# Designing a minibinder for a Luteipulveratus nucleotidyltransferase family protein

The target was a nucleotidyltransferase family protein from Luteipulveratus sp. YIM 133132, possibly a single domain of it.

Target sequence: MRPSIALRRHRAEAERVAARHRAVEMRVFGSVAWGEDRPGSDLDLLASFAPDASLFDQVELAQELEDLLGVRVDVVSAAAQGPAPTSSAPPPSRGDRRPC

Starting binder: SLRREIERILREYRGRIRALFRRFGADRSEEYRRALERLRRIADQVLKYGREAGRSPREILEVIPMMLERYRERSEARLERRRRAQ

Here is the predicted structure of the unmutated complex.
Amino acid sequence: MRPSIALRRHRAEAERVAARHRAVEMRVFGSVAWGEDRPGSDLDLLASFAPDASLFDQVELAQELEDLLGVRVDVVSAAAQGPAPTSSAPPPSRGDRRPC
Amino acid sequence: SLRREIERILREYRGRIRALFRRFGADRSEEYRRALERLRRIADQVLKYGREAGRSPREILEVIPMMLERYRERSEARLERRRRAQ
Repeated sequence: MRPSIALRRHRAEAERVAARHRAVEMRVFGSVAWGEDRPGSDLDLLASFAPDASLFDQVELAQELEDLLGVRVDVVSAAAQGPAPTSSAPPPSRGDRRPC
Repeated sequence: SLRREIERILREYRGRIRALFRRFGADRSEEYRRALERLRRIADQVLKYGREAGRSPREILEVIPMMLERYRERSEARLERRRRAQ
């Protein structure tokens, strides 16, 4: 199943999972954000965690989303020293876009 | 060092997972094989995310067994529920 479809089907529960692990905002990036995901693609998420969140929260979020969605999930913390903080913001991640 | 300690922890937890699944007669099942893969996935994620967040090797080595034990406990609960539903 394409990660974009899995996320759309389970969006409400995915948001509840994120809140349980102190993720105050999540944005999609990578192939899903560009509408280029395929079956077997990872779901790449940029998450903003509350200040009291821990490494445990980040890993649990990824694991619970993998169980919910049936796809591999990678979670990047917006607070991390990433490759380029401003360039880590993906295009709008609503997931309604389809490649033609 | 860090990688060596992670592999030691994974070896211990693979043994614990096998023992768990054997108790339920499931240690040759596809679910068991997926559980083994999940142990490595969890360890890899803790290592990856810990390094990205600038966490010390000590914290990474403390978090990994915590996460693996939680996974073992959830697996046991799932297996128990299935047994009771018969």

All structures and binding effects described here are predictions, and none were measured.

## Step 1: K48R/V63M

K48R/V63M was computed to be about neutral, so the starting design remained the current lead. On binder helix 2, arginine preserved lysine's salt bridge with target D74. On helix 3, methionine kept valine's packing against target L55 and also reached F56. Both swaps conserved the original chemistry, and the extra reach brought no net gain.

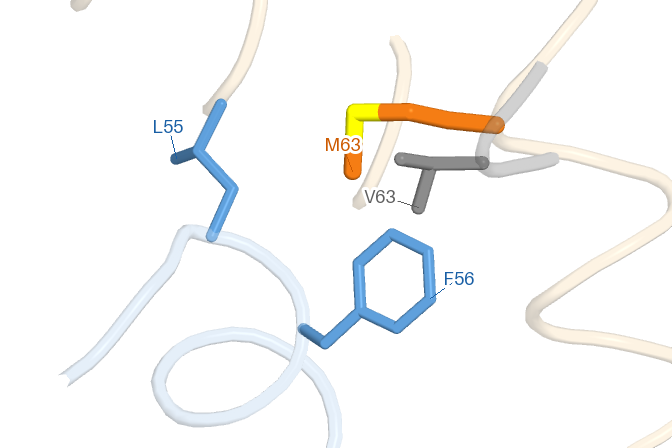
V63M beside target L55 and F56, with the old side chain gray, the new one orange and target residues blue. Only one of the repeated predictions is pictured each time, with dashes for its possible hydrogen bonds; only those that persist from model to model count as bonds in the text.

## Step 2: V46F/Y49Q

V46F/Y49Q was computed to be strongly unfavorable, and the binder could no longer be placed reliably. Both positions lie on helix 2. V46 had rested against target V59, while Y49 had packed against target Q58, V59, A62 and V75 and hydrogen-bonded to D74 and the V75 backbone. Added bulk at 46, the missing ring at 49, or both could have been responsible.

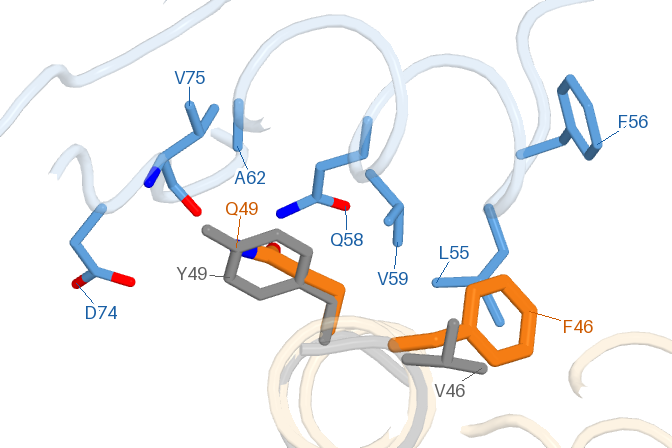
V46F/Y49Q overlaid on the earlier pose, near target V59, D74 and V75.

## Step 3: Y49V

On its own, Y49V was computed to be unfavorable. Valine packed against target L55, Q58 and V59, but lacked the length to reach A62 and V75 and the hydroxyl to hydrogen-bond. Binder R38 gained a salt bridge with target E66 and a hydrogen bond to the Q63 backbone, apparently too little to compensate.

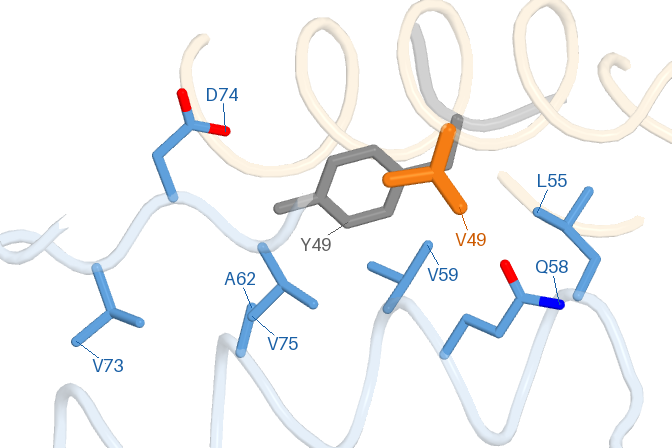
Y49V with target L55, Q58, V59, D74 and V75.

## Step 4: V46Y/Y49F

The pair V46Y/Y49F was computed to be highly unfavorable, leaving the binding geometry uncertain. Phenylalanine kept the ring at binder position 49 but removed its hydroxyl, while tyrosine put a large ring where valine had met target V59. Either mutation might have disrupted the fit.

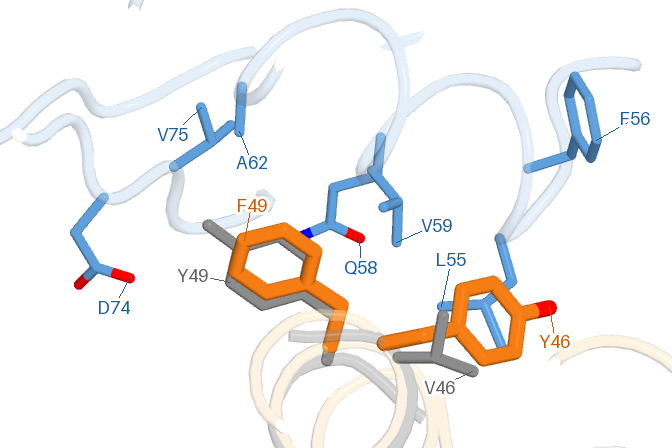
V46Y/Y49F superimposed on the earlier pose, beside target V59, D74 and V75.

## Step 5: G50R

G50R was computed to be very unfavorable, with no dependable model of the complex. The glycine on binder helix 2 had only grazed target L55. Its value may have been the room it left, since a long, charged arginine would be hard to accommodate beside that leucine.

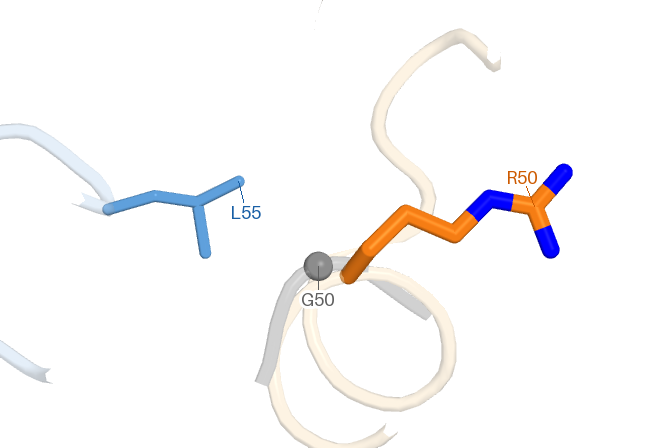
G50R next to target L55.

## Step 6: Q45I

For Q45I, the computed effect was unfavorable. The glutamine on binder helix 2 had packed against target V59 and hydrogen-bonded to Q63, and isoleucine kept only the packing. Although binder R70 gained contact with target E60, the result suggested that position 45 benefits from a polar tip.

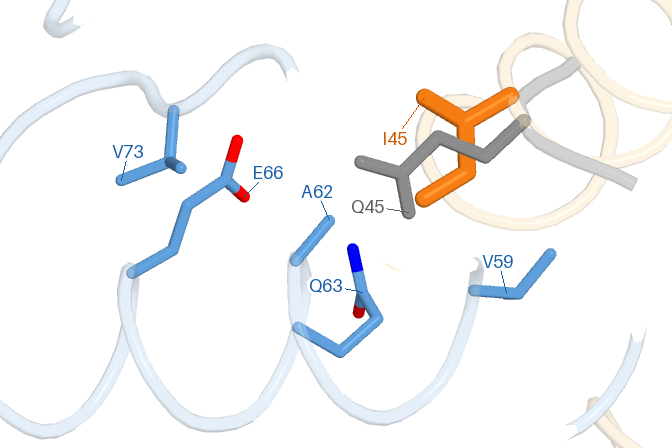
Q45I among target V59, A62 and Q63.

## Step 7: V46R

V46R was computed to be strongly unfavorable, and no trustworthy pose emerged. Here the loss could be traced to binder position 46 alone: arginine replaced a compact, nonpolar partner for target V59. Together with the phenylalanine and tyrosine variants, this suggested a site with little room for large side chains.

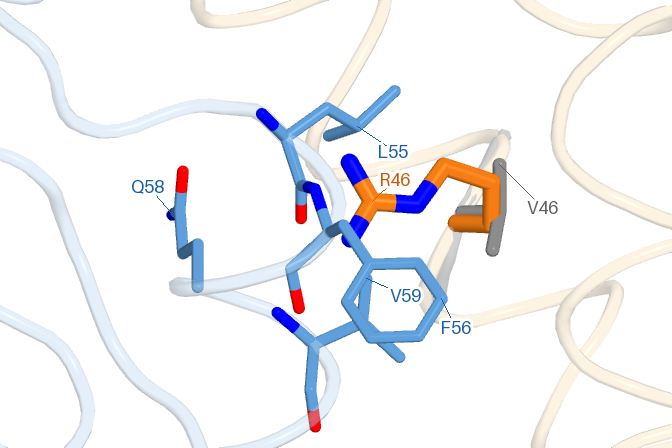
V46R laid over the earlier pose, near target L55, F56 and V59.

## Step 8: Y49W

Y49W came with a large unfavorable computed effect. Tryptophan retained tyrosine's packing partners and the hydrogen bond to the target's V75 backbone, but lost the bond to D74. Binder R38 and R41 even gained contacts with target E66.

The contacts did not explain so large a drop, because valine had also lost the D74 bond and fared less badly. The bigger ring may have strained the fit.

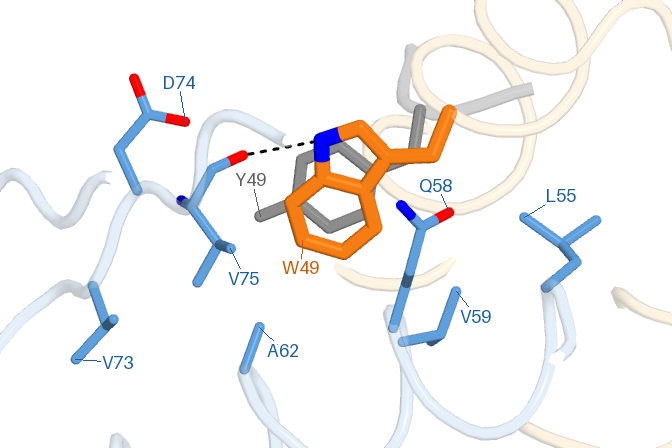
Y49W against target Q58, V59, A62, D74 and V75.

## Step 9: M67F

M67F was computed to be unfavorable. The methionine on binder helix 3 had lain against target F56, V59 and E60. Phenylalanine kept F56 and V59 but lost E60, and binder V63 lost its packing on target L55. A rigid, bulky ring may have kept the helix from settling against the target.

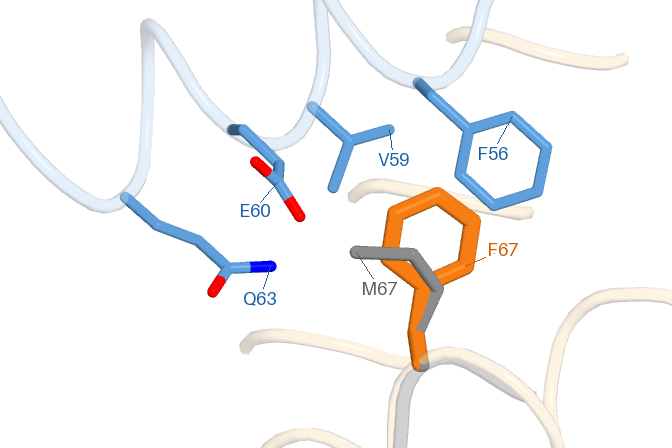
M67F near target F56, V59 and E60, with the old binder overlaid on the new pose.

## Step 10: R41H/V63E

Together, R41H/V63E were computed to be unfavorable. R41, on binder helix 2, had formed a salt bridge with target E66 and a hydrogen bond to the V73 backbone, while packing against R72 despite their like charges. Histidine kept the R72 packing but offered only a hydrogen bond to E66.

Glutamate at binder position 63 traded target L55 for F56, putting a charge on a hydrophobic patch. Either change could have been costly, and the starting design was still the current lead.

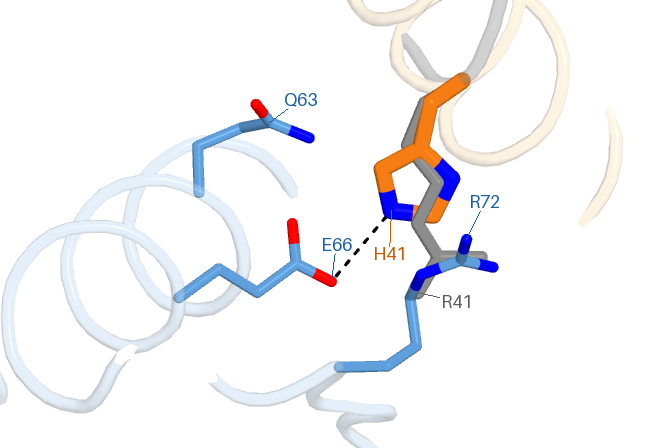
R41H near target Q63, E66 and R72, with the old binder superimposed on the new pose.

## Step 11: R55K/S75T

R55K/S75T was computed to be favorable, and this variant became the current lead. In the binder loop between helices 2 and 3, arginine had brushed target S54 and L55, whereas lysine brushed only L55. Position 75, on binder helix 3, made no persistent target contact as either serine or threonine. The contacts did not explain the gain, and neither mutation could be credited alone.

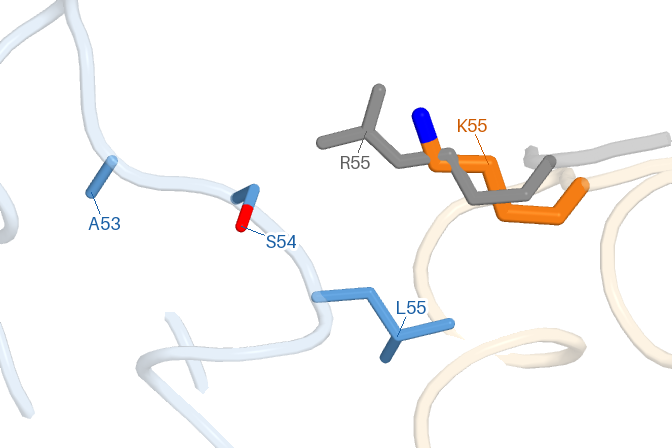
R55K beside target A53, S54 and L55.

## Step 12: A53L

Adding A53L was computed to be favorable, and it was carried into the current lead. The alanine on binder helix 2 had scarcely reached target A80, while leucine packed against both A80 and L55. The longer nonpolar side chain probably helped by covering hydrophobic surface that alanine had left open.

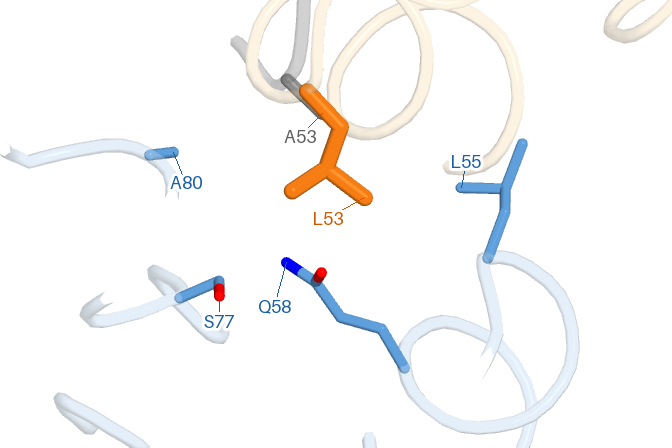
A53L with target L55, Q58, S77 and A80.

## Step 13: Q45K

The computed effect of Q45K was roughly neutral, and the current lead kept its glutamine. Lysine gave up the hydrogen bond to target Q63 but packed against A62 and Q63, formed a salt bridge with E66 and hydrogen-bonded to the V73 backbone. Binder R41 lost its own bond to that backbone, so the gains and losses may have canceled. Unlike isoleucine, lysine kept a polar tip here.

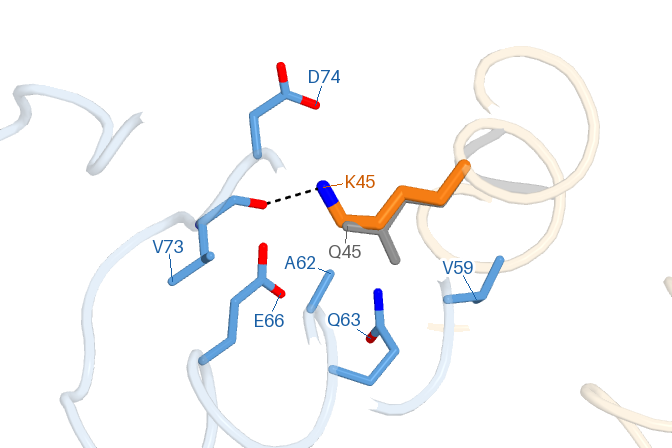
Q45K among target A62, Q63, E66 and V73.

## Step 14: M67A

M67A was computed to be favorable and joined the current lead. Alanine made only glancing contact with target F56, V59 and E60, where methionine had packed. Elsewhere, binder R38 gained packing and a salt bridge with target E66, plus a hydrogen bond to the Q63 backbone. Binder R41 lost its bond to the target's V73 backbone, and binder R70 lost its salt bridge with target E60.

Since phenylalanine had hurt and alanine helped, less bulk at this position may have let the binder seat better overall.

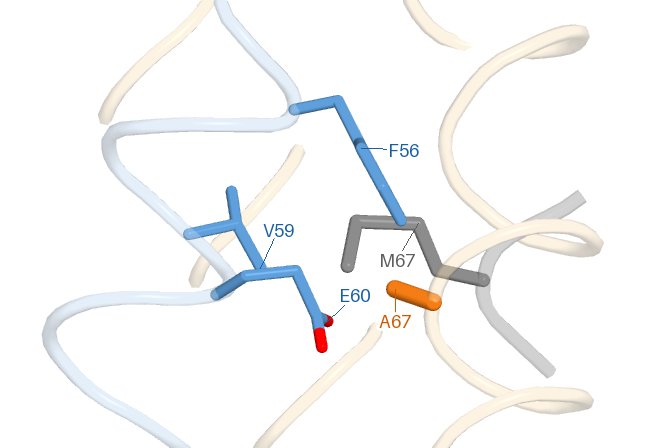
M67A facing target F56, V59 and E60.

## Step 15: E52Y/I60E

E52Y/I60E was computed to be unfavorable. On binder helix 2, E52 had skimmed target A80, and the tyrosine instead made a backbone-to-backbone hydrogen bond with target G82. On helix 3, position 60 only grazed target L55 before and after. The contacts offered no clear cause, though replacing isoleucine with a charge may have disturbed the binder's own packing.

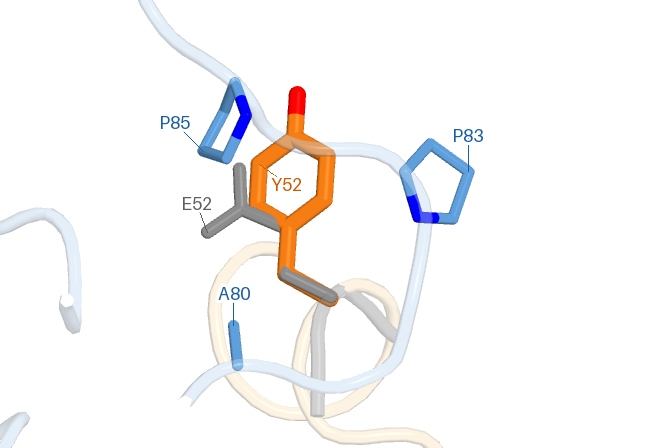
E52Y near target A80, P83 and P85.

## Step 16: E59L

The computed outcome for E59L was also unfavorable. The glutamate on binder helix 3 had lightly touched target L55, while leucine found no lasting partner, and binder K55 lost packing against target L55. The mutation may have shifted the neighboring loop, though these small changes were weak evidence.

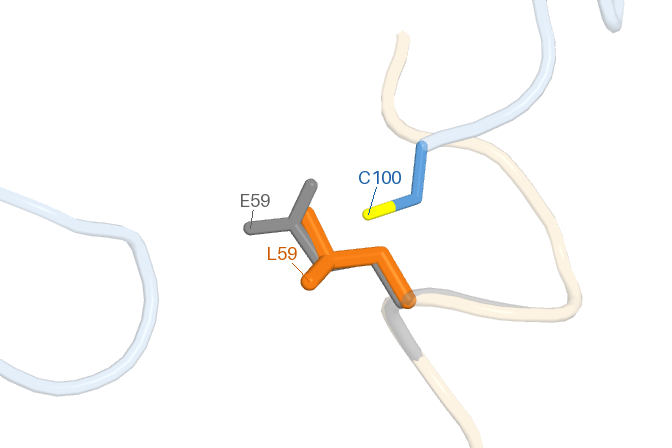
E59L with target C100, the old binder laid onto the new pose.

## Step 17: R38L/R41G

R38L/R41G was computed to be strongly unfavorable. On binder helix 2, R38 had hydrogen-bonded to target Q63 and formed salt bridges with E66 and D67, while R41 had paired with E66 and packed against R72. Neither replacement held on to the target, and binder Q45 lost a hydrogen bond to the target's V73 backbone.

Removing both positive charges from this acidic patch was the likely cause, although glycine may also have weakened the helix. The two mutations' shares could not be separated.

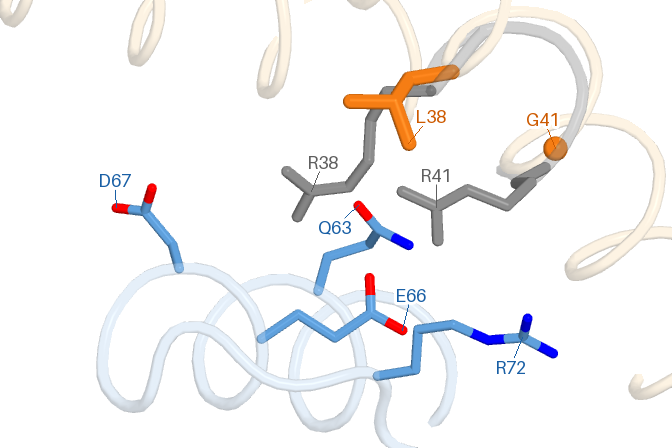
R38L/R41G opposite target Q63, E66, D67 and R72.

## What this target wants

The best design came from step 14 and carried A53L/R55K/M67A/S75T. It was computed to be far more favorable than the start, with a confidently predicted interface.

Final binder: SLRREIERILREYRGRIRALFRRFGADRSEEYRRALERLRRIADQVLKYGRELGKSPREILEVIPMALERYRERTEARLERRRRAQ

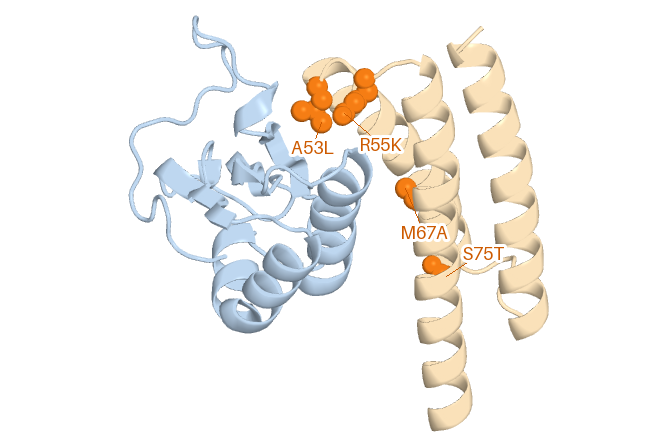
The final complex, with the target pale blue, the binder pale orange and side chains that differ from the start shown as orange spheres.

The predictions favor a binder that covers the target's hydrophobic L55, F56 and V59 without crowding them. On helix 2, that means compact V46, tiny G50 and a leucine at 53 spanning target L55 and A80. Binder Y49 suits the junction of the target's helix and strand, where its ring packs and its hydroxyl can hydrogen-bond. On helix 3, the predictions favor a small residue at 67, with binder V63, M66 and R70 covering target F56.

Around that patch, they favor positive and polar side chains: binder R38 and R41 facing target E66, a polar residue at 45 near target Q63, and lysine or arginine at 48 for target D74. Binder R74 also paired with target E60 and D67, though it was never varied.

The predictions argue against large side chains at binder positions 46 and 50, valine or tryptophan at 49, isoleucine at 45, leucine at 59, phenylalanine at 67, and removing both arginines at 38 and 41.